# Nanobody substitutions against a TusE/DsrC/DsvC family sulfur relay protein

The target, a TusE/DsrC/DsvC family sulfur relay protein from Desulfobacter: MATLEFNGKTFEIDEDGFLLDYNMYNEEWVKYVQTQEGIDEMTDEHWKLVEVLQDYYEKNGIAPMVRVLSKLTKFKLKHIYELFPSGPGKGACKMAGLPKPTGCV

The starting nanobody (VHH): QVQLVESGGGLVQVGGSLRLSCVVSGSSFDNAKVGWYRQAPGKRREMVADIMAFDIKIYAGSVKGRFTISRDNAKKTSYLQMNNVKPEDTGVYYCRLEDDGDYWGQGTQVTVSS

A model of the two together, with the target as the first chain:
């Protein structure tokens, strides 16, 4: 358990840097993960991944499997890694404010 | 030759305050990750606080709200302000610099007495 401070905002994170309270997700959280991923500018494709993940999580209570995420976004896994170098789990799910995935992300 | 020198340790009463300093030489410092770690006798060294580029700060839950990490890039110095100290804060405090390499200071002793 740790506390992250960035741009006047405070976030509670787990040992792997995932947000503990999804409802604390905001634009500063996105900027924090952007710096960690080395993403200079968020594109429509980055936002598509984040928004699909958030919608799925809100409806199902868990992150989608990578195959499902790929189908929903129409992005192949290679492209997801191009967008988020840390991958769909540690990159995209983390940016989306989801808790640490317990599955195949 | 990168060198890290901690100072400011000593004896402090429970509830008191202490300010630790870590002066870095031989490094550019500006974009490095600077951390403070501590080790109590018989225990593992644990992270206390980190400060990164863009003034990103991470605190261990045990020191949240009591400790503040900061840096002064002009002086190549990181500070750890320890407020409302507790007996469990006793230990050797180490400064850590992560840049192209991974460097540690020699440590400074903090002892919290009642």
């Amino acid at each position: 358990m740790a506390t992250l401070e960035f741009n006047g905002k405070t976030f509670e994170i787990d040992e792997d840097g995932f947000l503990l309270d999804y409802n604390m997700y905001n634009e500063e959280w996105v900027k924090y993960v952007q710096t960690q991923e080395g993403i200079d500018e968020m594109t429509d494709e980055h936002w598509k991944l984040v928004e699909v993940l958030q919608d799925y999580y809100e409806k199902n209570g868990i992150a989608p499997m990578v195959r499902v995420l790929s189908k929903l976004t129409k992005f192949k896994l290679k492209h997801i890694y191009e967008l988020f170098p840390s991958g769909p789990g540690k990159g995209a799910c983390k940016m989306a404010g989801l808790p640490k995935p317990t599955g195949c992300v | 030759q990168v060198q890290l020198v901690e100072s400011g340790g000593g004896l402090v009463q429970v509830g008191g305050s202490l300010r630790l300093s870590c002066v870095v030489s031989g490094s550019s410092f500006d974009n490095a990750k600077v951390g403070w770690y501590r080790q109590a006798p018989g225990k593992r060294r644990e992270m206390v606080a980190d400060i990164m580029a863009f003034d990103i700060k991470i605190y261990a839950g045990s020191v949240k709200g009591r400790f503040t990490i900061s840096r002064d890039n002009a002086k190549k110095t990181s500070y750890l302000q320890m407020n409302n100290v507790k007996p469990e804060d006793t230990g050797v405090y180490y400064c850590r610099l992560e840049d192209d390499g991974d460097y540690w200071g020699q440590g400074t002793q903090v002892t919290v007495s009642s």

The site combines the target's N-terminal strand, A2 to F6, with nearby strand residue I13 and a helical surface bearing Y32, T35 and Q36. Binder residues K57 and Y59 in CDR2 and G61 in the framework pair backbone to backbone with target E5, T3 and M1, respectively. Numbering runs sequentially along each chain and follows no antibody scheme.

All structures and binding changes here are a model's predictions, not measurements.

## Step 1: F54H + I56Y + I58H

Polar aromatics replace three hydrophobic CDR2 residues: F54 rests on target T35, I56 on F6 and Y32, and I58 on L4. The set is predicted to weaken binding sharply and is dropped. The variant has no reliable placement on the target. Burying polar groups may be costly, though no single substitution can be blamed.

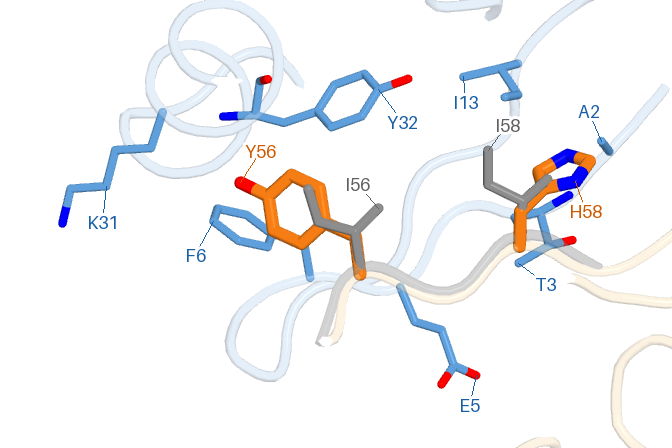
I56Y + I58H overlaid on the baseline pose near target F6, I13 and Y32, with old side chains gray, new ones orange and target residues blue. In every panel, a dashed line is a polar contact in that particular model; the text follows the consensus of the predictions, so the two can differ.

## Step 2: A53Y + I56A + K57I

In CDR2, A53 has no steady contact, I56 lies against target F6 and Y32, and K57 pairs with the backbone of target E5. Together these substitutions are expected to help, and they become the baseline.

Y53 now packs against target Q36 and makes a backbone hydrogen bond to it, while A56 and I57 keep their predecessors' contacts. The added hold on the helix is a plausible cause, but the three effects cannot be separated.

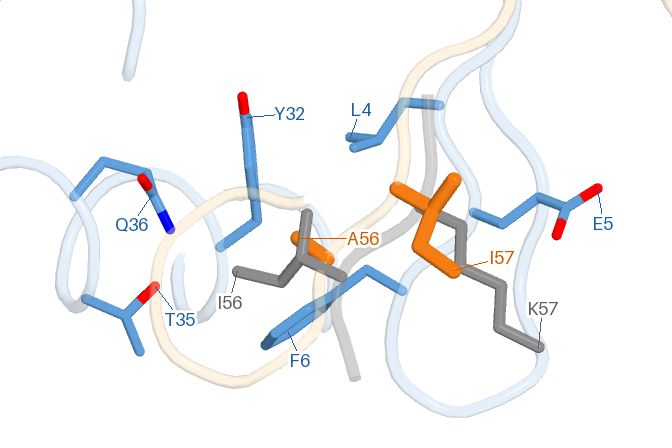
I56A + K57I beside target E5, F6 and Y32.

## Step 3: I58D

Aspartate replaces binder I58, which in this baseline touches target L4 and I13. Binding is predicted to weaken greatly, so isoleucine stays. No dependable pose emerges, probably because a carboxylate between these hydrocarbon side chains would lose water without gaining a polar partner.

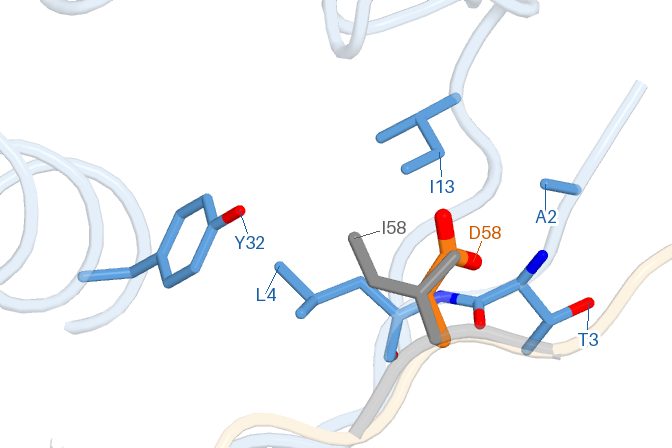
I58D overlaid on the baseline pose near target L4, I13 and Y32.

## Step 4: V34I + M52I + A56V

V34 in CDR1 has no steady target contact. In CDR2, M52 grazes target Y32 and Q36, and A56 sits against F6 and Y32. The combination is expected to hurt badly and is set aside.

The complex cannot be modelled with confidence. Branching at 52 or 56 might disturb the loop, although size alone is a poor explanation at 56, where the starting design accommodates isoleucine.

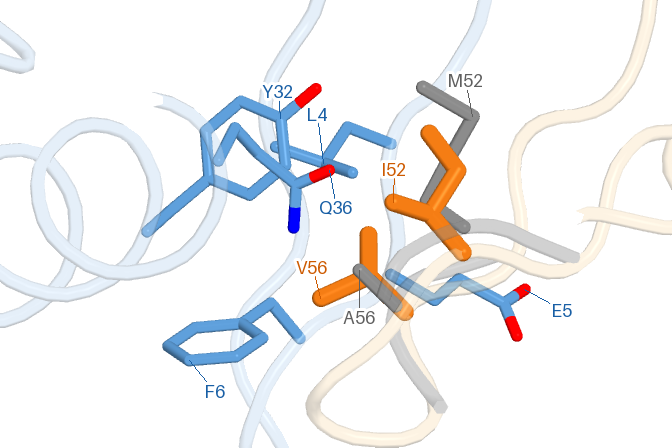
M52I + A56V overlaid on the baseline pose near target F6, Y32 and Q36.

## Step 5: Y53P + A56V

Proline replaces Y53, the binder's link to target Q36, and valine again replaces A56 against target F6 and Y32. The pair is predicted to weaken binding severely, and the baseline stands.

The binder's placement becomes uncertain. Proline restricts the backbone and may distort CDR2. A56V, shared with the previous step, is also suspect but is not tested alone.

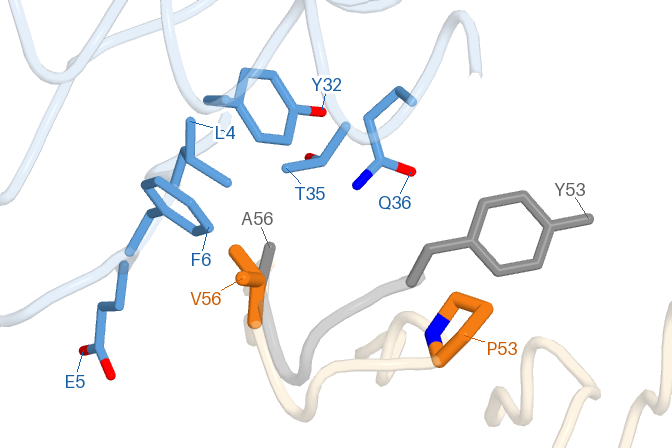
Y53P + A56V overlaid on the baseline pose near target F6, Y32 and Q36.

## Step 6: I57L + Y59K

Both positions lie along the target strand: I57 bonds to the backbone of E5, while Y59 bonds to that of T3 and leans on E5. This step is expected to hurt considerably and is not kept.

Although lysine could in principle pair with target E5, no trustworthy pose results. Leucine and lysine favor strand geometry less than the residues they replace, which may loosen the pairing.

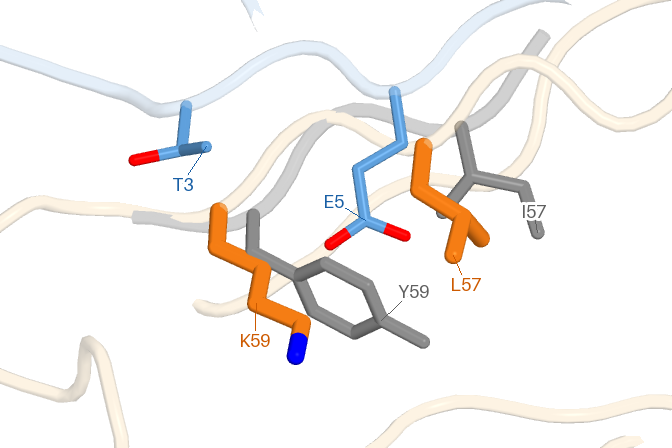
I57L + Y59K alongside target T3 and E5.

## Step 7: V34I + Y59T

Binder V34, without a steady contact, gains a carbon, and threonine replaces Y59, which bonds to target T3 and rests on E5. The pair is predicted to strengthen binding, and both substitutions carry forward.

T59 keeps the backbone bond but loses the E5 packing, and the salt bridge from binder K64 to target E12 also disappears. I34 still makes no steady contact. The contacts do not explain the gain; threonine's strand preference or better internal packing by I34 might.

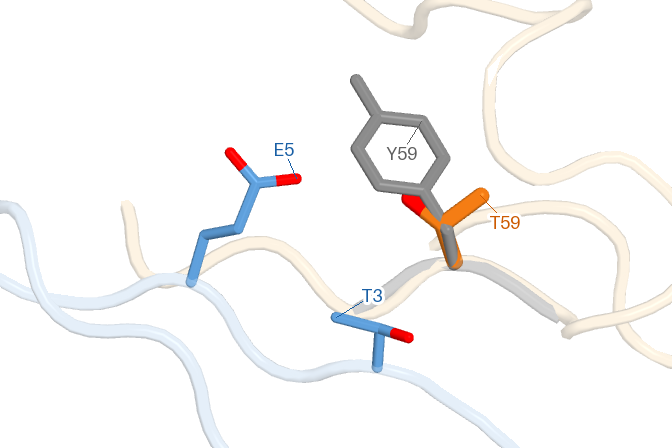
Y59T alongside target T3 and E5.

## Step 8: F54G

Glycine removes the CDR2 ring that lies against target T35. The change is expected to help and joins the baseline.

G54 only brushes target F6 and T35, so the ring's packing appears dispensable. Glycine may let the loop turn more easily, or relieve crowding beside the helix.

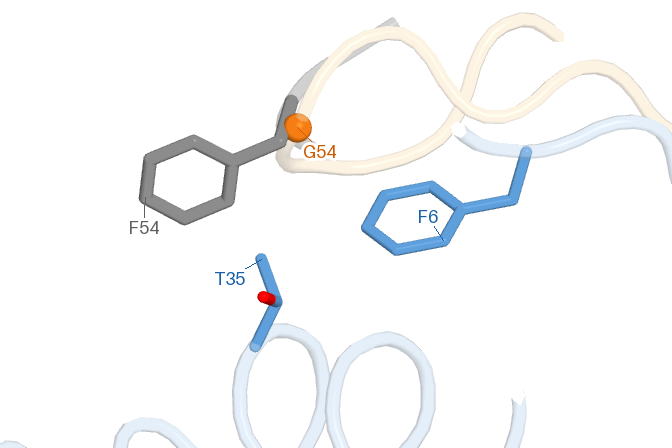
F54G near target F6 and T35.

## Step 9: Y53F + D55L + I58M

Within CDR2, Y53 engages target Q36, D55 lightly touches E5, and I58 packs against L4 and I13. Replacing all three is predicted to weaken binding markedly, and none is retained.

With no reliable pose, the cause is open. Methionine may fit the hydrophobic patch less well, or the loop may need aspartate to hold its turn.

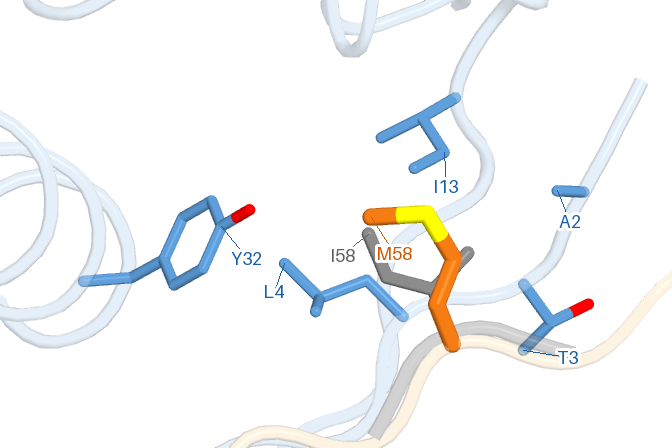
I58M near target L4, I13 and Y32.

## Step 10: I58L + T59S

These conservative substitutions alter binder I58, against target L4 and I13, and binder T59, paired with target T3. They are expected to hurt, and the baseline is unchanged.

L58 and S59 keep the same contacts. Both lose branching at the beta carbon, so a less firmly held strand or a subtly poorer fit may account for the loss.

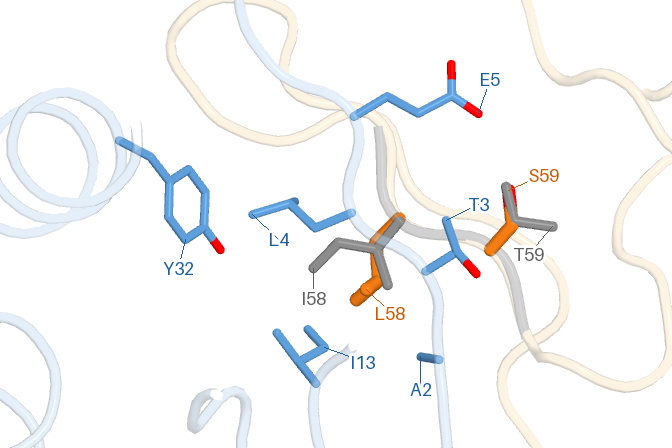
I58L + T59S beside target T3, L4 and I13.

## Step 11: I57T

Threonine, also beta-branched but smaller and polar, replaces binder I57, the backbone partner of target E5. This alone is predicted to weaken binding greatly, so I57 remains.

The backbone bond survives, and binder M52 and Y53 even gain packing on target Q36 and T35, respectively. The contacts therefore leave the loss unexplained. A longer hydrocarbon portion, which isoleucine and the original lysine both offer, may matter here.

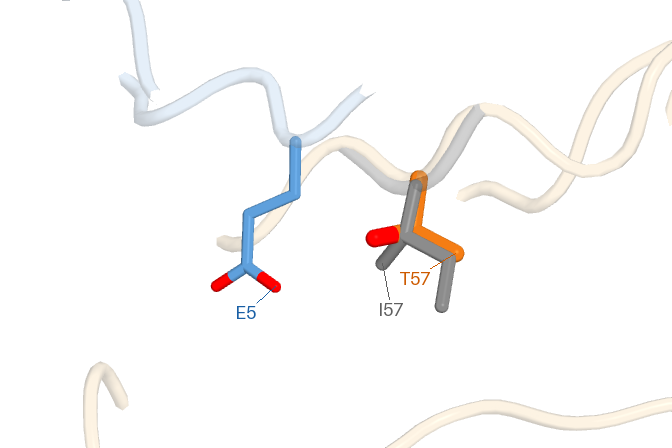
I57T next to target E5.

## Step 12: I58S

A small, neutral serine replaces binder I58 against target L4 and I13. It is expected to hurt severely and is discarded.

The model finds no convincing placement. As serine and aspartate both fare so poorly, charge is unlikely to be the whole problem, and the position seems to need hydrophobic bulk.

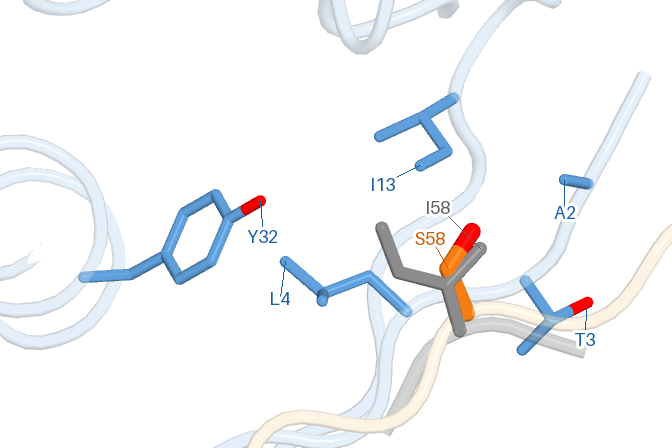
I58S near target L4, I13 and Y32.

## Step 13: Y53D

Binder Y53, which packs against target Q36 and makes a backbone hydrogen bond to it, becomes aspartate. Binding is predicted to weaken sharply, and tyrosine is kept.

D53 has no steady target contact. A short, charged side chain probably prefers water and cannot supply the packing that holds this part of the loop to the helix.

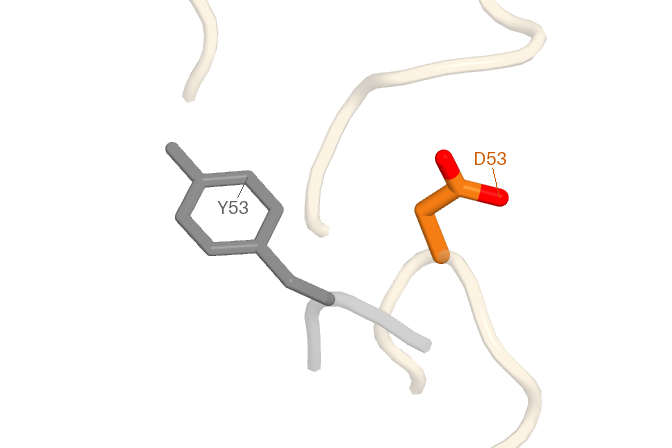
Y53D with the earlier binder overlaid on the new pose and no target residues drawn.

## Step 14: Y53F

Phenylalanine removes only the hydroxyl from the binder ring lying on target Q36. Predicted binding is about the same, and the baseline keeps Y53.

F53 preserves both the packing and the backbone bond, so the hydroxyl appears unnecessary. This also suggests that the loss in step 9 involves D55L, I58M or both.

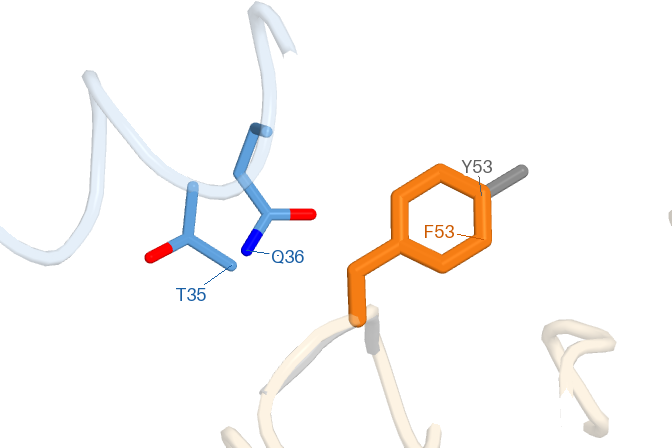
Y53F beside target T35 and Q36.

## Step 15: G54D + I57P

Aspartate replaces binder G54, which skims target F6 and T35, and proline replaces binder I57, paired with target E5. The pair is expected to hurt heavily and is left behind.

No pose is well supported. Proline lacks the amide hydrogen used in strand pairing, and aspartate removes glycine's flexibility, so either could be responsible.

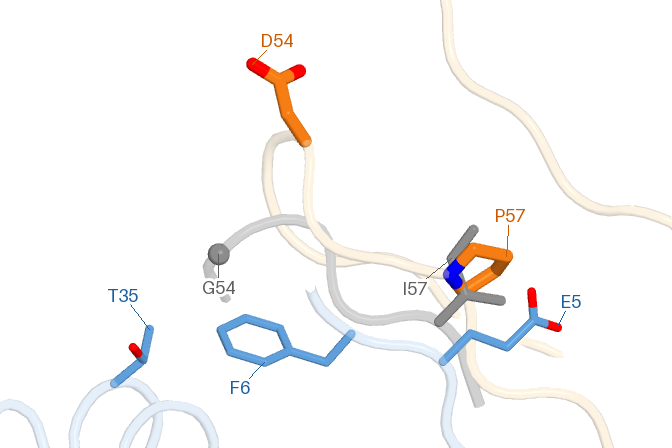
G54D + I57P overlaid on the baseline pose near target E5, F6 and T35.

## Step 16: Y53L

Leucine puts an aliphatic side chain in place of the binder's ring on target Q36. Binding is expected to stay essentially level, so Y53 is retained.

L53 makes the same packing contact and backbone bond. Nonpolar bulk, shared by tyrosine, phenylalanine and leucine, seems to count for more than aromaticity.

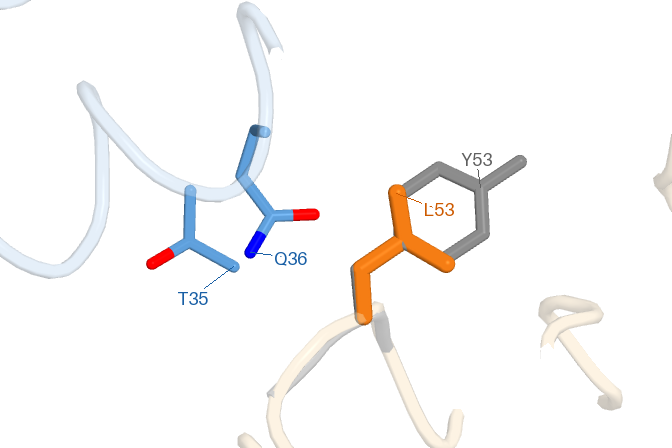
Y53L beside target T35 and Q36.

## A53Y + I56A + K57I + V34I + Y59T + F54G

The best design is the baseline reached in step 8. Its substitutions are predicted to strengthen binding greatly over the start, and its interface is modelled with confidence.

Final sequence: QVQLVESGGGLVQVGGSLRLSCVVSGSSFDNAKIGWYRQAPGKRREMVADIMYGDAIITAGSVKGRFTISRDNAKKTSYLQMNNVKPEDTGVYYCRLEDDGDYWGQGTQVTVSS

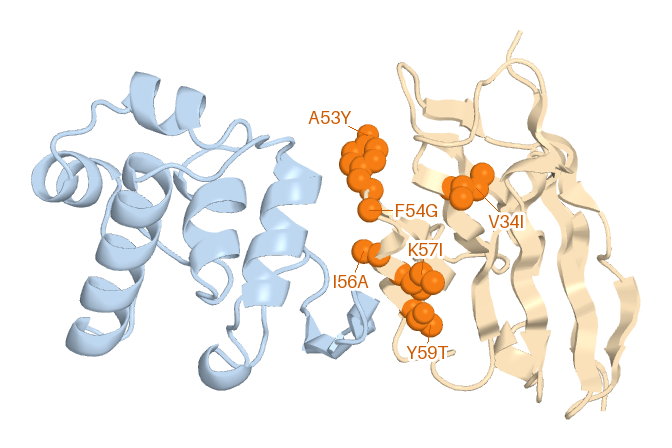
The final complex, with the target pale blue, the binder pale orange and side chains that differ from the start as orange spheres.

## What this target wants from a binder

The predictions favor a binder that pairs with the target's N-terminal strand, through backbone bonds from binder 57, 59 and 61 to target E5, T3 and M1, with binder K64 resting on T3. The beta-branched run I57, I58 and T59 suits this arrangement, although T59's benefit is seen only together with V34I. Isoleucine is the best residue tried at 58, where it covers target L4 and I13.

Toward the helix, they favor tyrosine, phenylalanine or leucine at binder 53 against target Q36, and glycine over phenylalanine at 54. Alanine at binder 56 is enough to contact target F6 and Y32.

The clearest things to avoid are aspartate at binder 53, threonine at 57, and aspartate or serine at 58, each predicted to weaken binding greatly on its own. Proline at 53 or 57 and valine at 56 also warrant caution, though the evidence against them comes only from combined substitutions.